# Side-chain substitutions in a minibinder against a DNA adenine methyltransferase

The target is a DNA N-6-adenine-methyltransferase from Bacillota.

Target sequence: MQALFSSEKMNWETPQMLFKKLDNIFKFEIDVAADENNKKCKKYYGLKEDGLNQTWKTEQGGAVWCNPPYGRDIRKWAEKAYKESKLHNTTIVMLIPSRTDTQYFHDYIYNKAKLFFIRGRLKFINEKKQEEHSAPFPSMIVIYNSKGENLEAINER

Starting minibinder: MKDEEVDEEEIKFVEDFVNNEEKFKIIEKNYPELAKYLKEAYKLDLTKEEKREIAYIFLSMFGSPRANHYAEKLLEYAEKLLEEHKKKQ

A model of the two together, with the target as the first chain:
Amino acid sequence: MQALFSSEKMNWETPQMLFKKLDNIFKFEIDVAADENNKKCKKYYGLKEDGLNQTWKTEQGGAVWCNPPYGRDIRKWAEKAYKESKLHNTTIVMLIPSRTDTQYFHDYIYNKAKLFFIRGRLKFINEKKQEEHSAPFPSMIVIYNSKGENLEAINER
Amino acid sequence: MKDEEVDEEEIKFVEDFVNNEEKFKIIEKNYPELAKYLKEAYKLDLTKEEKREIAYIFLSMFGSPRANHYAEKLLEYAEKLLEEHKKKQ
């Protein structure tokens, strides 16, 4: 069963340029919803570590990166981000679909984080960088404990 | 205000994605076994709940660093659907 999906299979990447722009702004220290073969920070929580059961605290004044799975558990990730941001006063940056009519948006995001809506659709590239595909949804950046960072350049294009 | 109300648009999106020859090529190229089983699953008379489960797993692949893990879960679910619907015949 596990052999059906070797390390040679495509992983969908967050657009590297988007991550690089955000990383220049936030200086990410921890990638909390990573995979051992697709992580954005040296310190990361993959499937084995389970970021939902970990502490989300930074040591160098940087931020936490959270690009969680967008399926059934997205509520748990939003709840965790909200609670950890309050508990540790940590800047936490989430990349998630712009679904503003959901209960988890109103429970954990609306009026609790700074929101930045990405114009258009993000384009994801396979690991071999051969093909681009637009995301099936619009995206937003959710920032808990924002320090007034300027994200206008993200939508300039 | 229920999270499931948003799910109907996602169910439709995934169904349209699977039926769009151009878009589905990315799955065929990168996950050929999943592509085969997923195409066969959508030929079944799937319930709304079955389509919802497919959509949740499928959407967990997109934009996620854990795409291979969820592709495996989706393949397992598609195999289960094919087996279950075969027994009903």

Every structure and binding outcome here comes from computational prediction, and none was measured.

## 1. Asp3Lys/Leu75Phe

Binder Asp3, in the N-terminal loop, only grazed target Arg75, Thr102, Gln103 and Tyr104, while Leu75 in helix 5 had no consistent contact. The pair was predicted to leave the complex about as stable as before and was not kept. Lys3 found no lasting partner, Phe75 packed on target Met1 and Leu4, and binder Met1 lost target Thr102 and His106. Gains and losses may have cancelled.

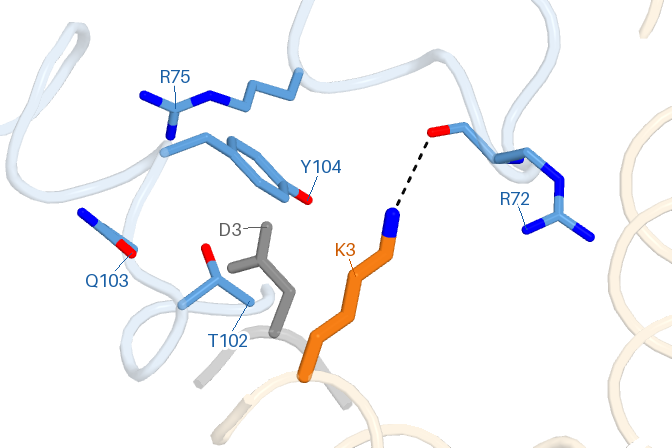
Asp3Lys near target Arg75, Thr102, Gln103 and Tyr104, with the old side chain gray, the new one orange and target residues blue. In every panel, a dashed line is a polar contact in that particular model; the description keeps to bonds found in a majority of the models.

## 2. Leu59Ile/Pro65Phe

Leu59 in binder helix 4 brushed target Tyr70, Pro136 and Phe137, and Pro65 in the following loop rested on target Ala34 and Asn38. This candidate was predicted to destabilize the complex severely and was discarded. It could not be placed reliably on the target, so no new contacts could be read. Replacing a compact, rigid proline with a bulky aromatic may have disrupted the loop, though neither substitution was isolated here.

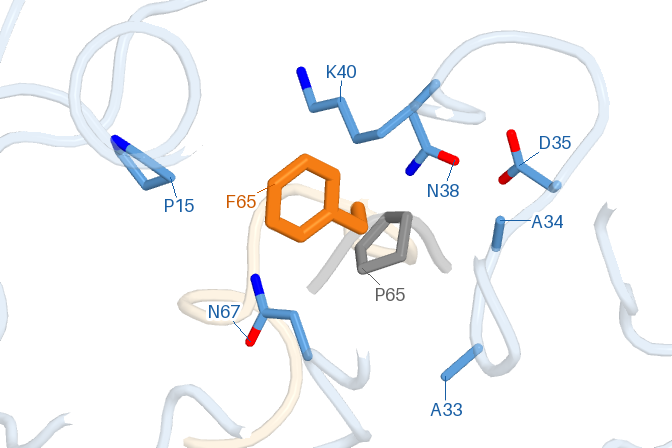
Pro65Phe with target Ala33, Ala34, Asp35, Asn38 and Asn67.

## 3. Tyr56Asp/Ala67His

Tyr56 in binder helix 4 lay against target Gly71 and Arg72, and Ala67 in helix 5 made glancing contact with target Met10 and Trp12. Together, the substitutions were predicted to stabilize the complex, making this the best design so far.

Asp56 packed on target Arg72, formed a salt bridge with it and hydrogen-bonded to its backbone. His67 packed on target Trp12. Binder Phe62 also reached target Phe137 and the Pro65 backbone bonded to target Asn38, while binder Met1 lost target Thr102 and His106. A carboxylate complements arginine's charge and histidine offers more packing surface than alanine, so either could have helped.

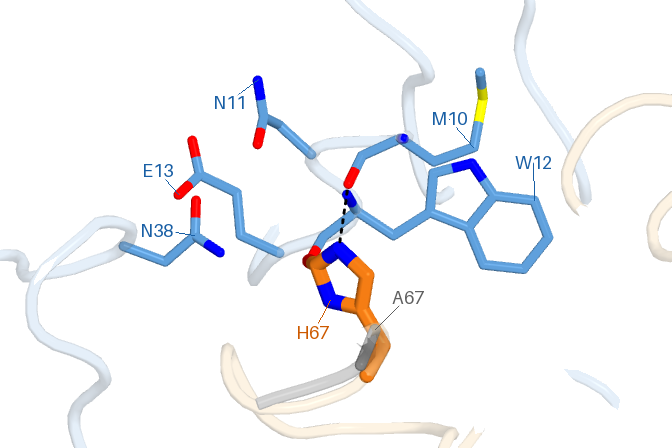
Ala67His beside target Met10, Asn11, Trp12, Glu13 and Asn38.

## 4. Phe62Leu/Tyr70His

The binder's loop residue Phe62 sat against target Trp12, Pro136 and Phe137, and its Tyr70 in helix 5 against target Pro69. Shrinking both was predicted to destabilize the complex, and the pair was dropped. Leu62 retained only target Phe137, while His70 still touched target Pro69. Reduced aromatic packing might have mattered, but the loss could not be assigned to either position.

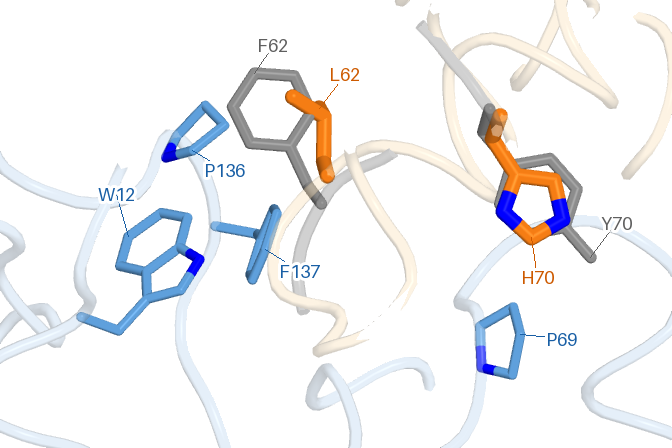
Phe62Leu/Tyr70His with target Trp12, Pro69, Pro136 and Phe137.

## 5. Arg66Phe

Arg66, in the same binder loop, packed on target Ala33, Ala34 and Leu47 and hydrogen-bonded to the backbone of target Ala34, Tyr45 and Gly46. Phenylalanine was predicted to destabilize the complex, so arginine stayed.

Phe66 packed on target Ala33, Gly46, Leu47 and Pro69 but made none of those hydrogen bonds. This site probably needs donors for its backbone carbonyls, which a phenyl ring cannot supply. Elsewhere, binder Glu4 touched target Arg75, and binder Asp7 approached the similarly charged target Asp101.

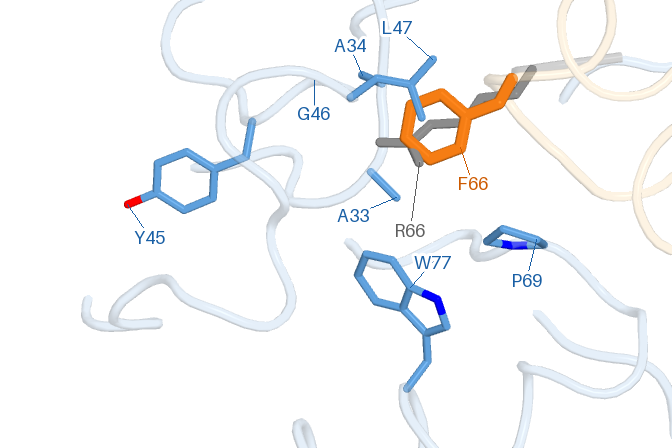
Arg66Phe among target Ala33, Ala34, Tyr45, Gly46, Leu47 and Pro69.

## 6. Leu59Gln/Ala71Gly

Binder Leu59 skimmed target Tyr70 and Gly71, and Ala71 in helix 5 packed on target Phe5. The prediction was a less stable complex, and neither substitution was retained.

Gln59 hydrogen-bonded to target Arg99, while binder Gly71 had no lasting contact. Binder Asp3 gained packing on target Gln103, and binder Tyr31 bonded to the backbone of target Met10. These additions apparently did not compensate for a polar group at a largely nonpolar site, a helix-weakening glycine, or both.

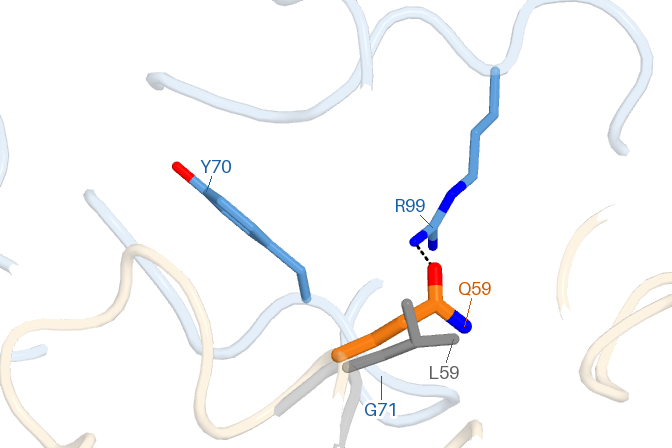
Leu59Gln near target Tyr70, Gly71 and Arg99.

## 7. Lys29Glu

Lys29 in binder helix 2 formed a salt bridge with target Glu131. Reversing its charge was predicted neither to stabilize nor to destabilize the complex, and lysine remained. Glu29 paired with target Lys129 instead, and binder Met61 gained packing on target Trp12. With both charges available nearby on the target, one salt bridge seems to have replaced the other.

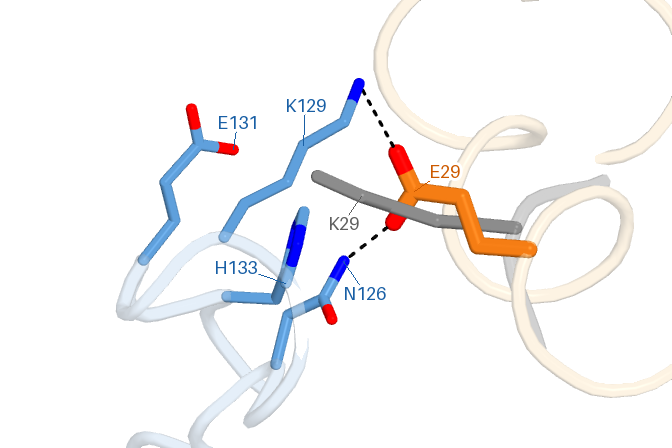
Lys29Glu near target Asn126, Lys129, Glu131 and His133.

## 8. His67Asn

Binder His67 packed on target Trp12. With asparagine there, predicted stability hardly moved, and histidine was kept. Asn67 only brushed target Met10, Asn11 and Trp12, and the binder's Pro65 backbone lost its bond to target Asn38. The histidine ring therefore looked dispensable, which pointed indirectly to Asp56 as the more useful part of candidate 3.

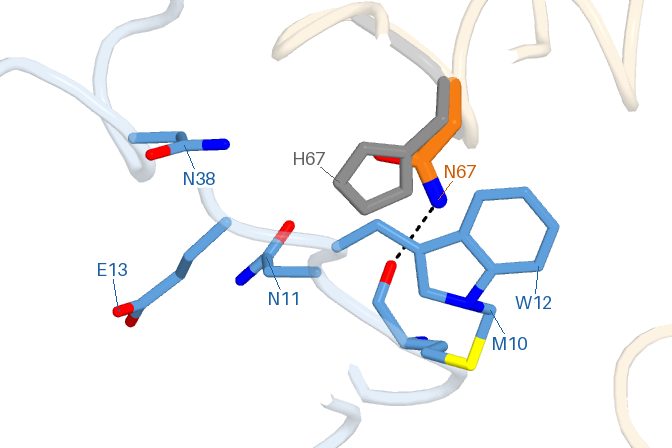
His67Asn beside target Met10, Asn11, Trp12, Glu13 and Asn38.

## 9. Asp56Tyr/Glu72Lys

Binder Asp56 held target Arg72 through packing, a salt bridge and a backbone hydrogen bond. Glu72 in binder helix 5 lay on target Met1 and Phe5. This combination was predicted to destabilize the complex and was set aside.

Tyr56 returned to simple packing on target Gly71 and Arg72. Binder Lys72 only grazed target Leu4, and binder Met1 picked up target Gln103. The result fit a preference for an acid at position 56, although Glu72Lys may also have contributed.

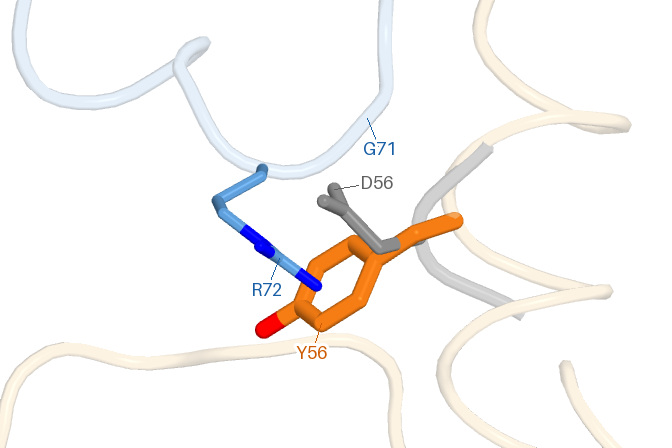
Asp56Tyr against target Gly71 and Arg72.

## 10. Glu10Asp/Arg66Leu

Glu10 in binder helix 1 formed a salt bridge with target Arg99, and binder Arg66 packed and hydrogen-bonded around target Ala34 and Leu47. The modelled complex was destabilized, leaving the best design so far unchanged.

Asp10 preserved the salt bridge, whereas Leu66 kept only its packing on target Leu47. Binder Glu5 gained contact with target Arg72 and Arg75. As with phenylalanine at position 66, the missing hydrogen bonds were the likeliest cause, though Glu10Asp was not tested alone.

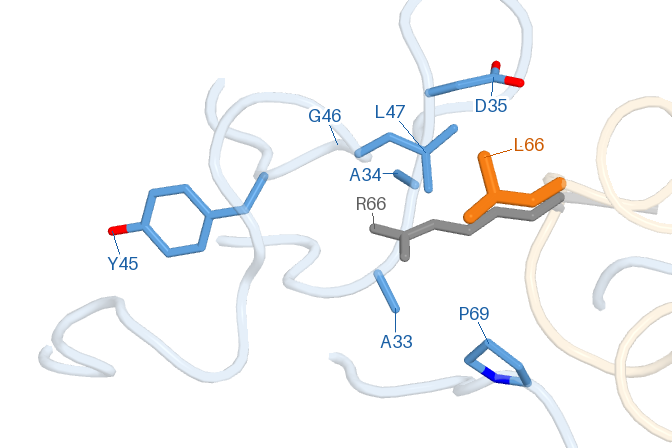
Arg66Leu among target Ala33, Ala34, Tyr45, Gly46 and Leu47.

## 11. Glu4Asp

Glu4, in the binder's N-terminal loop, had no persistent contact with the target. Shortening it by one methylene was predicted to stabilize the complex, and this became the best design so far.

Asp4 formed a salt bridge with target Arg75, packed on target Gln103 and Tyr104, and hydrogen-bonded to the backbone of both. Since the charge was unchanged, geometry probably made the difference: the shorter, less flexible side chain could hold its carboxylate near the arginine and the backbone together. Meanwhile, binder Phe62 gained target His133 and lost target Phe137, and binder His67 lost its packing on target Trp12.

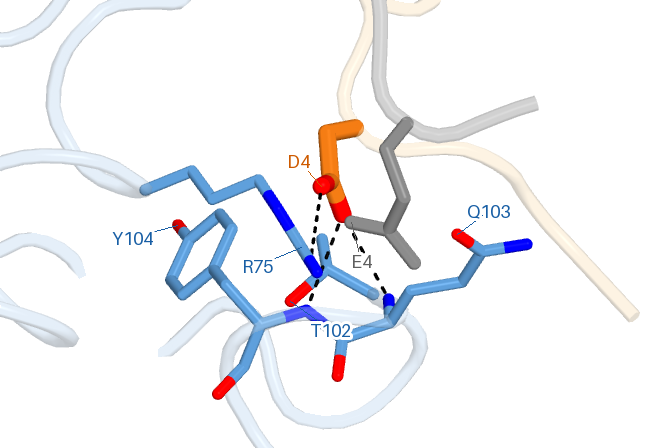
Glu4Asp with target Arg75, Thr102, Gln103 and Tyr104.

## 12. Phe62Leu

Binder Phe62 now nestled against target Trp12, Phe124, His133, Ala135 and Pro136. Leucine alone was predicted to have little effect on stability and was not adopted. Leu62 made no consistent target contact, so the contacts did not explain this tolerance. The result cast suspicion on Tyr70His in candidate 4, although that candidate had a different background.

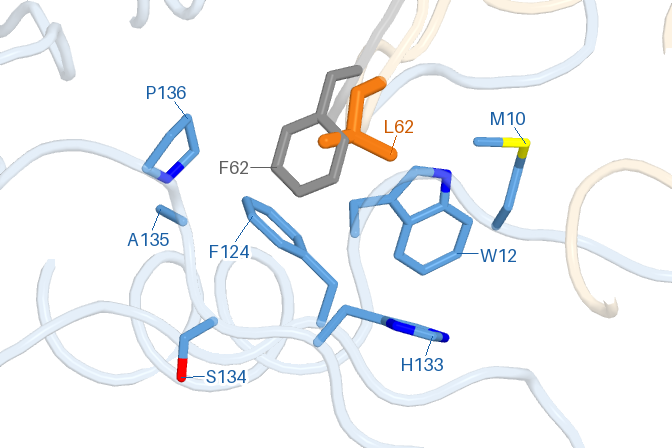
Phe62Leu among target Trp12, Phe124, His133, Ala135 and Pro136.

## 13. Tyr31Arg/Pro32Leu

Tyr31, in the loop after binder helix 2, packed on target Met10, while Pro32 at the start of helix 3 had no regular partner. Replacing both was predicted to destabilize the complex, so the originals stayed. Neither Arg31 nor Leu32 engaged the target steadily. The cost may have come from losing the ring against the methionine, or from removing a proline that shaped the turn.

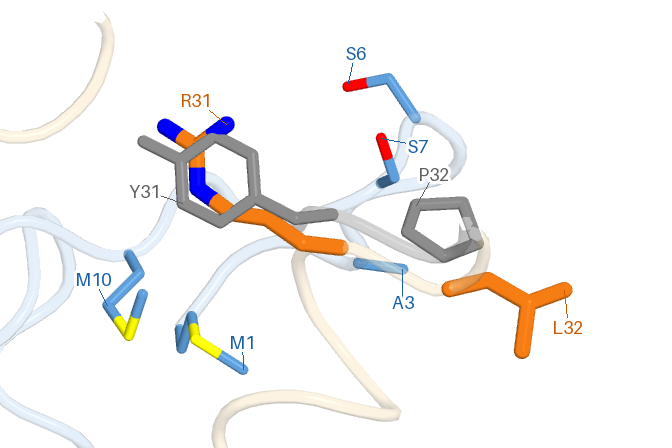
Tyr31Arg/Pro32Leu near target Met1, Ala3, Ser6, Ser7 and Met10.

## 14. Asp4Glu/Glu5Lys

Binder Asp4 engaged target Arg75, Gln103 and Tyr104, and neighboring Glu5 formed a salt bridge with target Arg72. Destabilization was predicted for this pair, and it was not carried forward.

Neither new residue held on to the target. Binder Phe62 also lost target His133, while the binder's Gly63 backbone gained a bond to target Asn67. Reverting position 4 undid a substitution already predicted to help on its own, and lysine was probably a poor match for the nearby arginines.

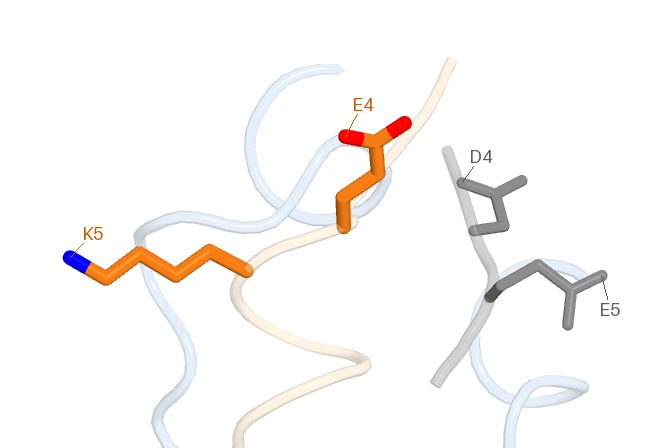
Asp4Glu/Glu5Lys with the old binder overlaid on the new pose and no target residue close enough to draw.

## 15. Asn30Tyr

Asn30 in binder helix 2 rested on target Met10. Tyrosine left the predicted stability essentially unchanged, and asparagine was retained.

Tyr30 packed on target Glu8, Lys9 and Met10, hydrogen-bonded to target Asn126 and Glu131, and made a backbone-to-backbone bond with target Ser6. Binder Lys29 added a salt bridge to target Glu8. The contacts did not explain why this richer network brought no predicted gain.

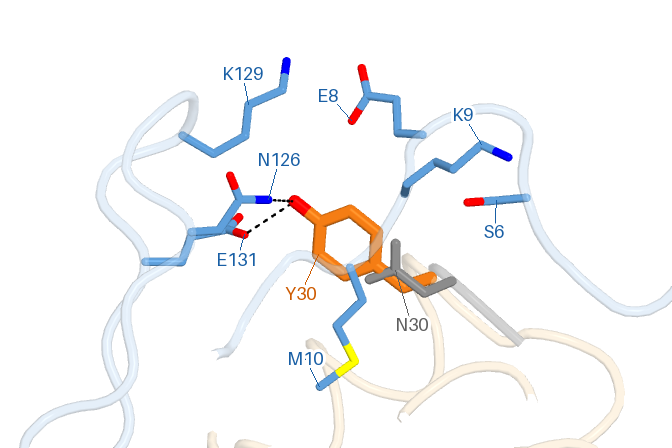
Asn30Tyr with target Ser6, Glu8, Lys9, Met10, Asn126 and Glu131.

## 16. Leu59Ile

Binder Leu59 made only light contact with target Tyr70, Gly71, Pro136 and Phe137. On its own, isoleucine was predicted to stabilize the complex, giving a new best design so far.

Ile59 packed on target Tyr70 and Phe137. Moving the branch closer to the backbone probably fitted the same hydrophobic volume more snugly against these rings. This made Pro65Phe the likelier source of the large loss in candidate 2, allowing for the substitutions adopted in between.

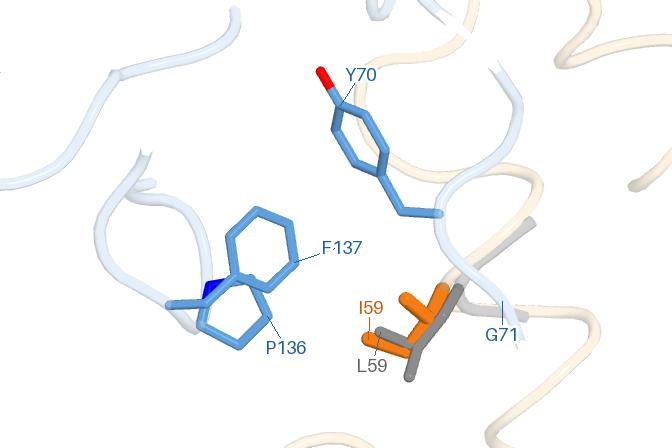
Leu59Ile against target Tyr70, Gly71, Pro136 and Phe137.

## 17. Gly63Gln

In the binder loop after helix 4, the Gly63 backbone hydrogen-bonded to target Asn67 and to the backbone of target Trp12. Adding a glutamine side chain was predicted to destabilize the complex, so glycine stayed.

Gln63 packed on target Phe124 and Phe137, but both bonds disappeared. Binder Glu10 gained target Tyr70, binder Glu5 lost its salt bridge to target Arg72, and binder Ile26 exchanged target Met10 and His133 for Glu131. Glycine probably permitted a close backbone approach that glutamine obstructed, shifting the wider interface.

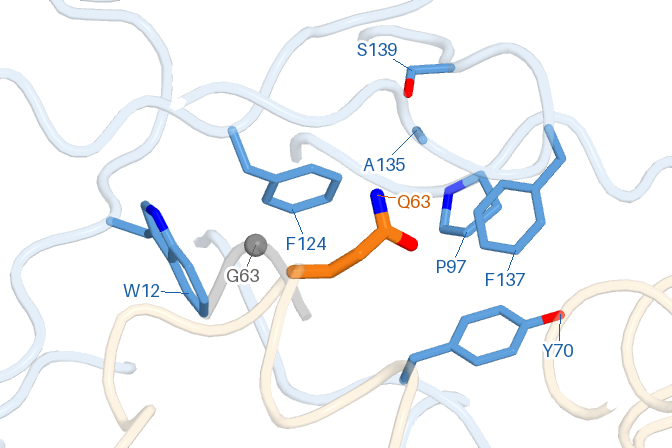
Gly63Gln among target Trp12, Tyr70, Phe124, Ala135 and Phe137.

## The resulting design

Candidate 16 was the best overall, carrying Glu4Asp/Tyr56Asp/Leu59Ile/Ala67His. Its complex was predicted to be far more stable than the starting one, with a confidently modelled interface.

Final sequence: MKDDEVDEEEIKFVEDFVNNEEKFKIIEKNYPELAKYLKEAYKLDLTKEEKREIADIFISMFGSPRHNHYAEKLLEYAEKLLEEHKKKQ

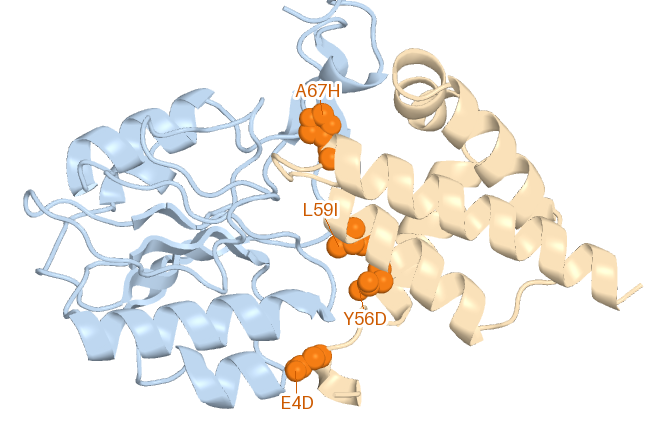
The whole final complex, with the target pale blue, the binder pale orange and side chains differing from the start as orange spheres.

## What the predictions favor against this target

The predictions favored acids facing the target's arginines. The clearest case was binder Asp4, which engaged target Arg75 and the backbone of Gln103 and Tyr104 where glutamate did not. Binder Asp56 beside target Arg72 was supported less directly. In the final model, binder Glu5 and Glu53 also paired with target Arg72, and binder Asp7 and Glu10 with target Arg99.

At binder position 59, the predictions favored a beta-branched hydrophobe, isoleucine, against target Tyr70 and Phe137. In the following loop, they favored Gly63 for its backbone bonds and Arg66 for hydrogen bonding to the target backbone around Ala34 and Tyr45. Binder Pro65, Tyr31 and Tyr70 also looked worth preserving, though each was changed only in a pair. Binder positions 29, 30, 62 and 67 tolerated the single alternatives tried.

The things to avoid, according to the predictions, were bulk at binder position 63 and probably 65, hydrophobic replacements for Arg66, and loss of the acids' pairing with the target's arginines. Extra contacts did not reliably stabilize the modelled complex, particularly when they displaced hydrogen bonds involving the backbone.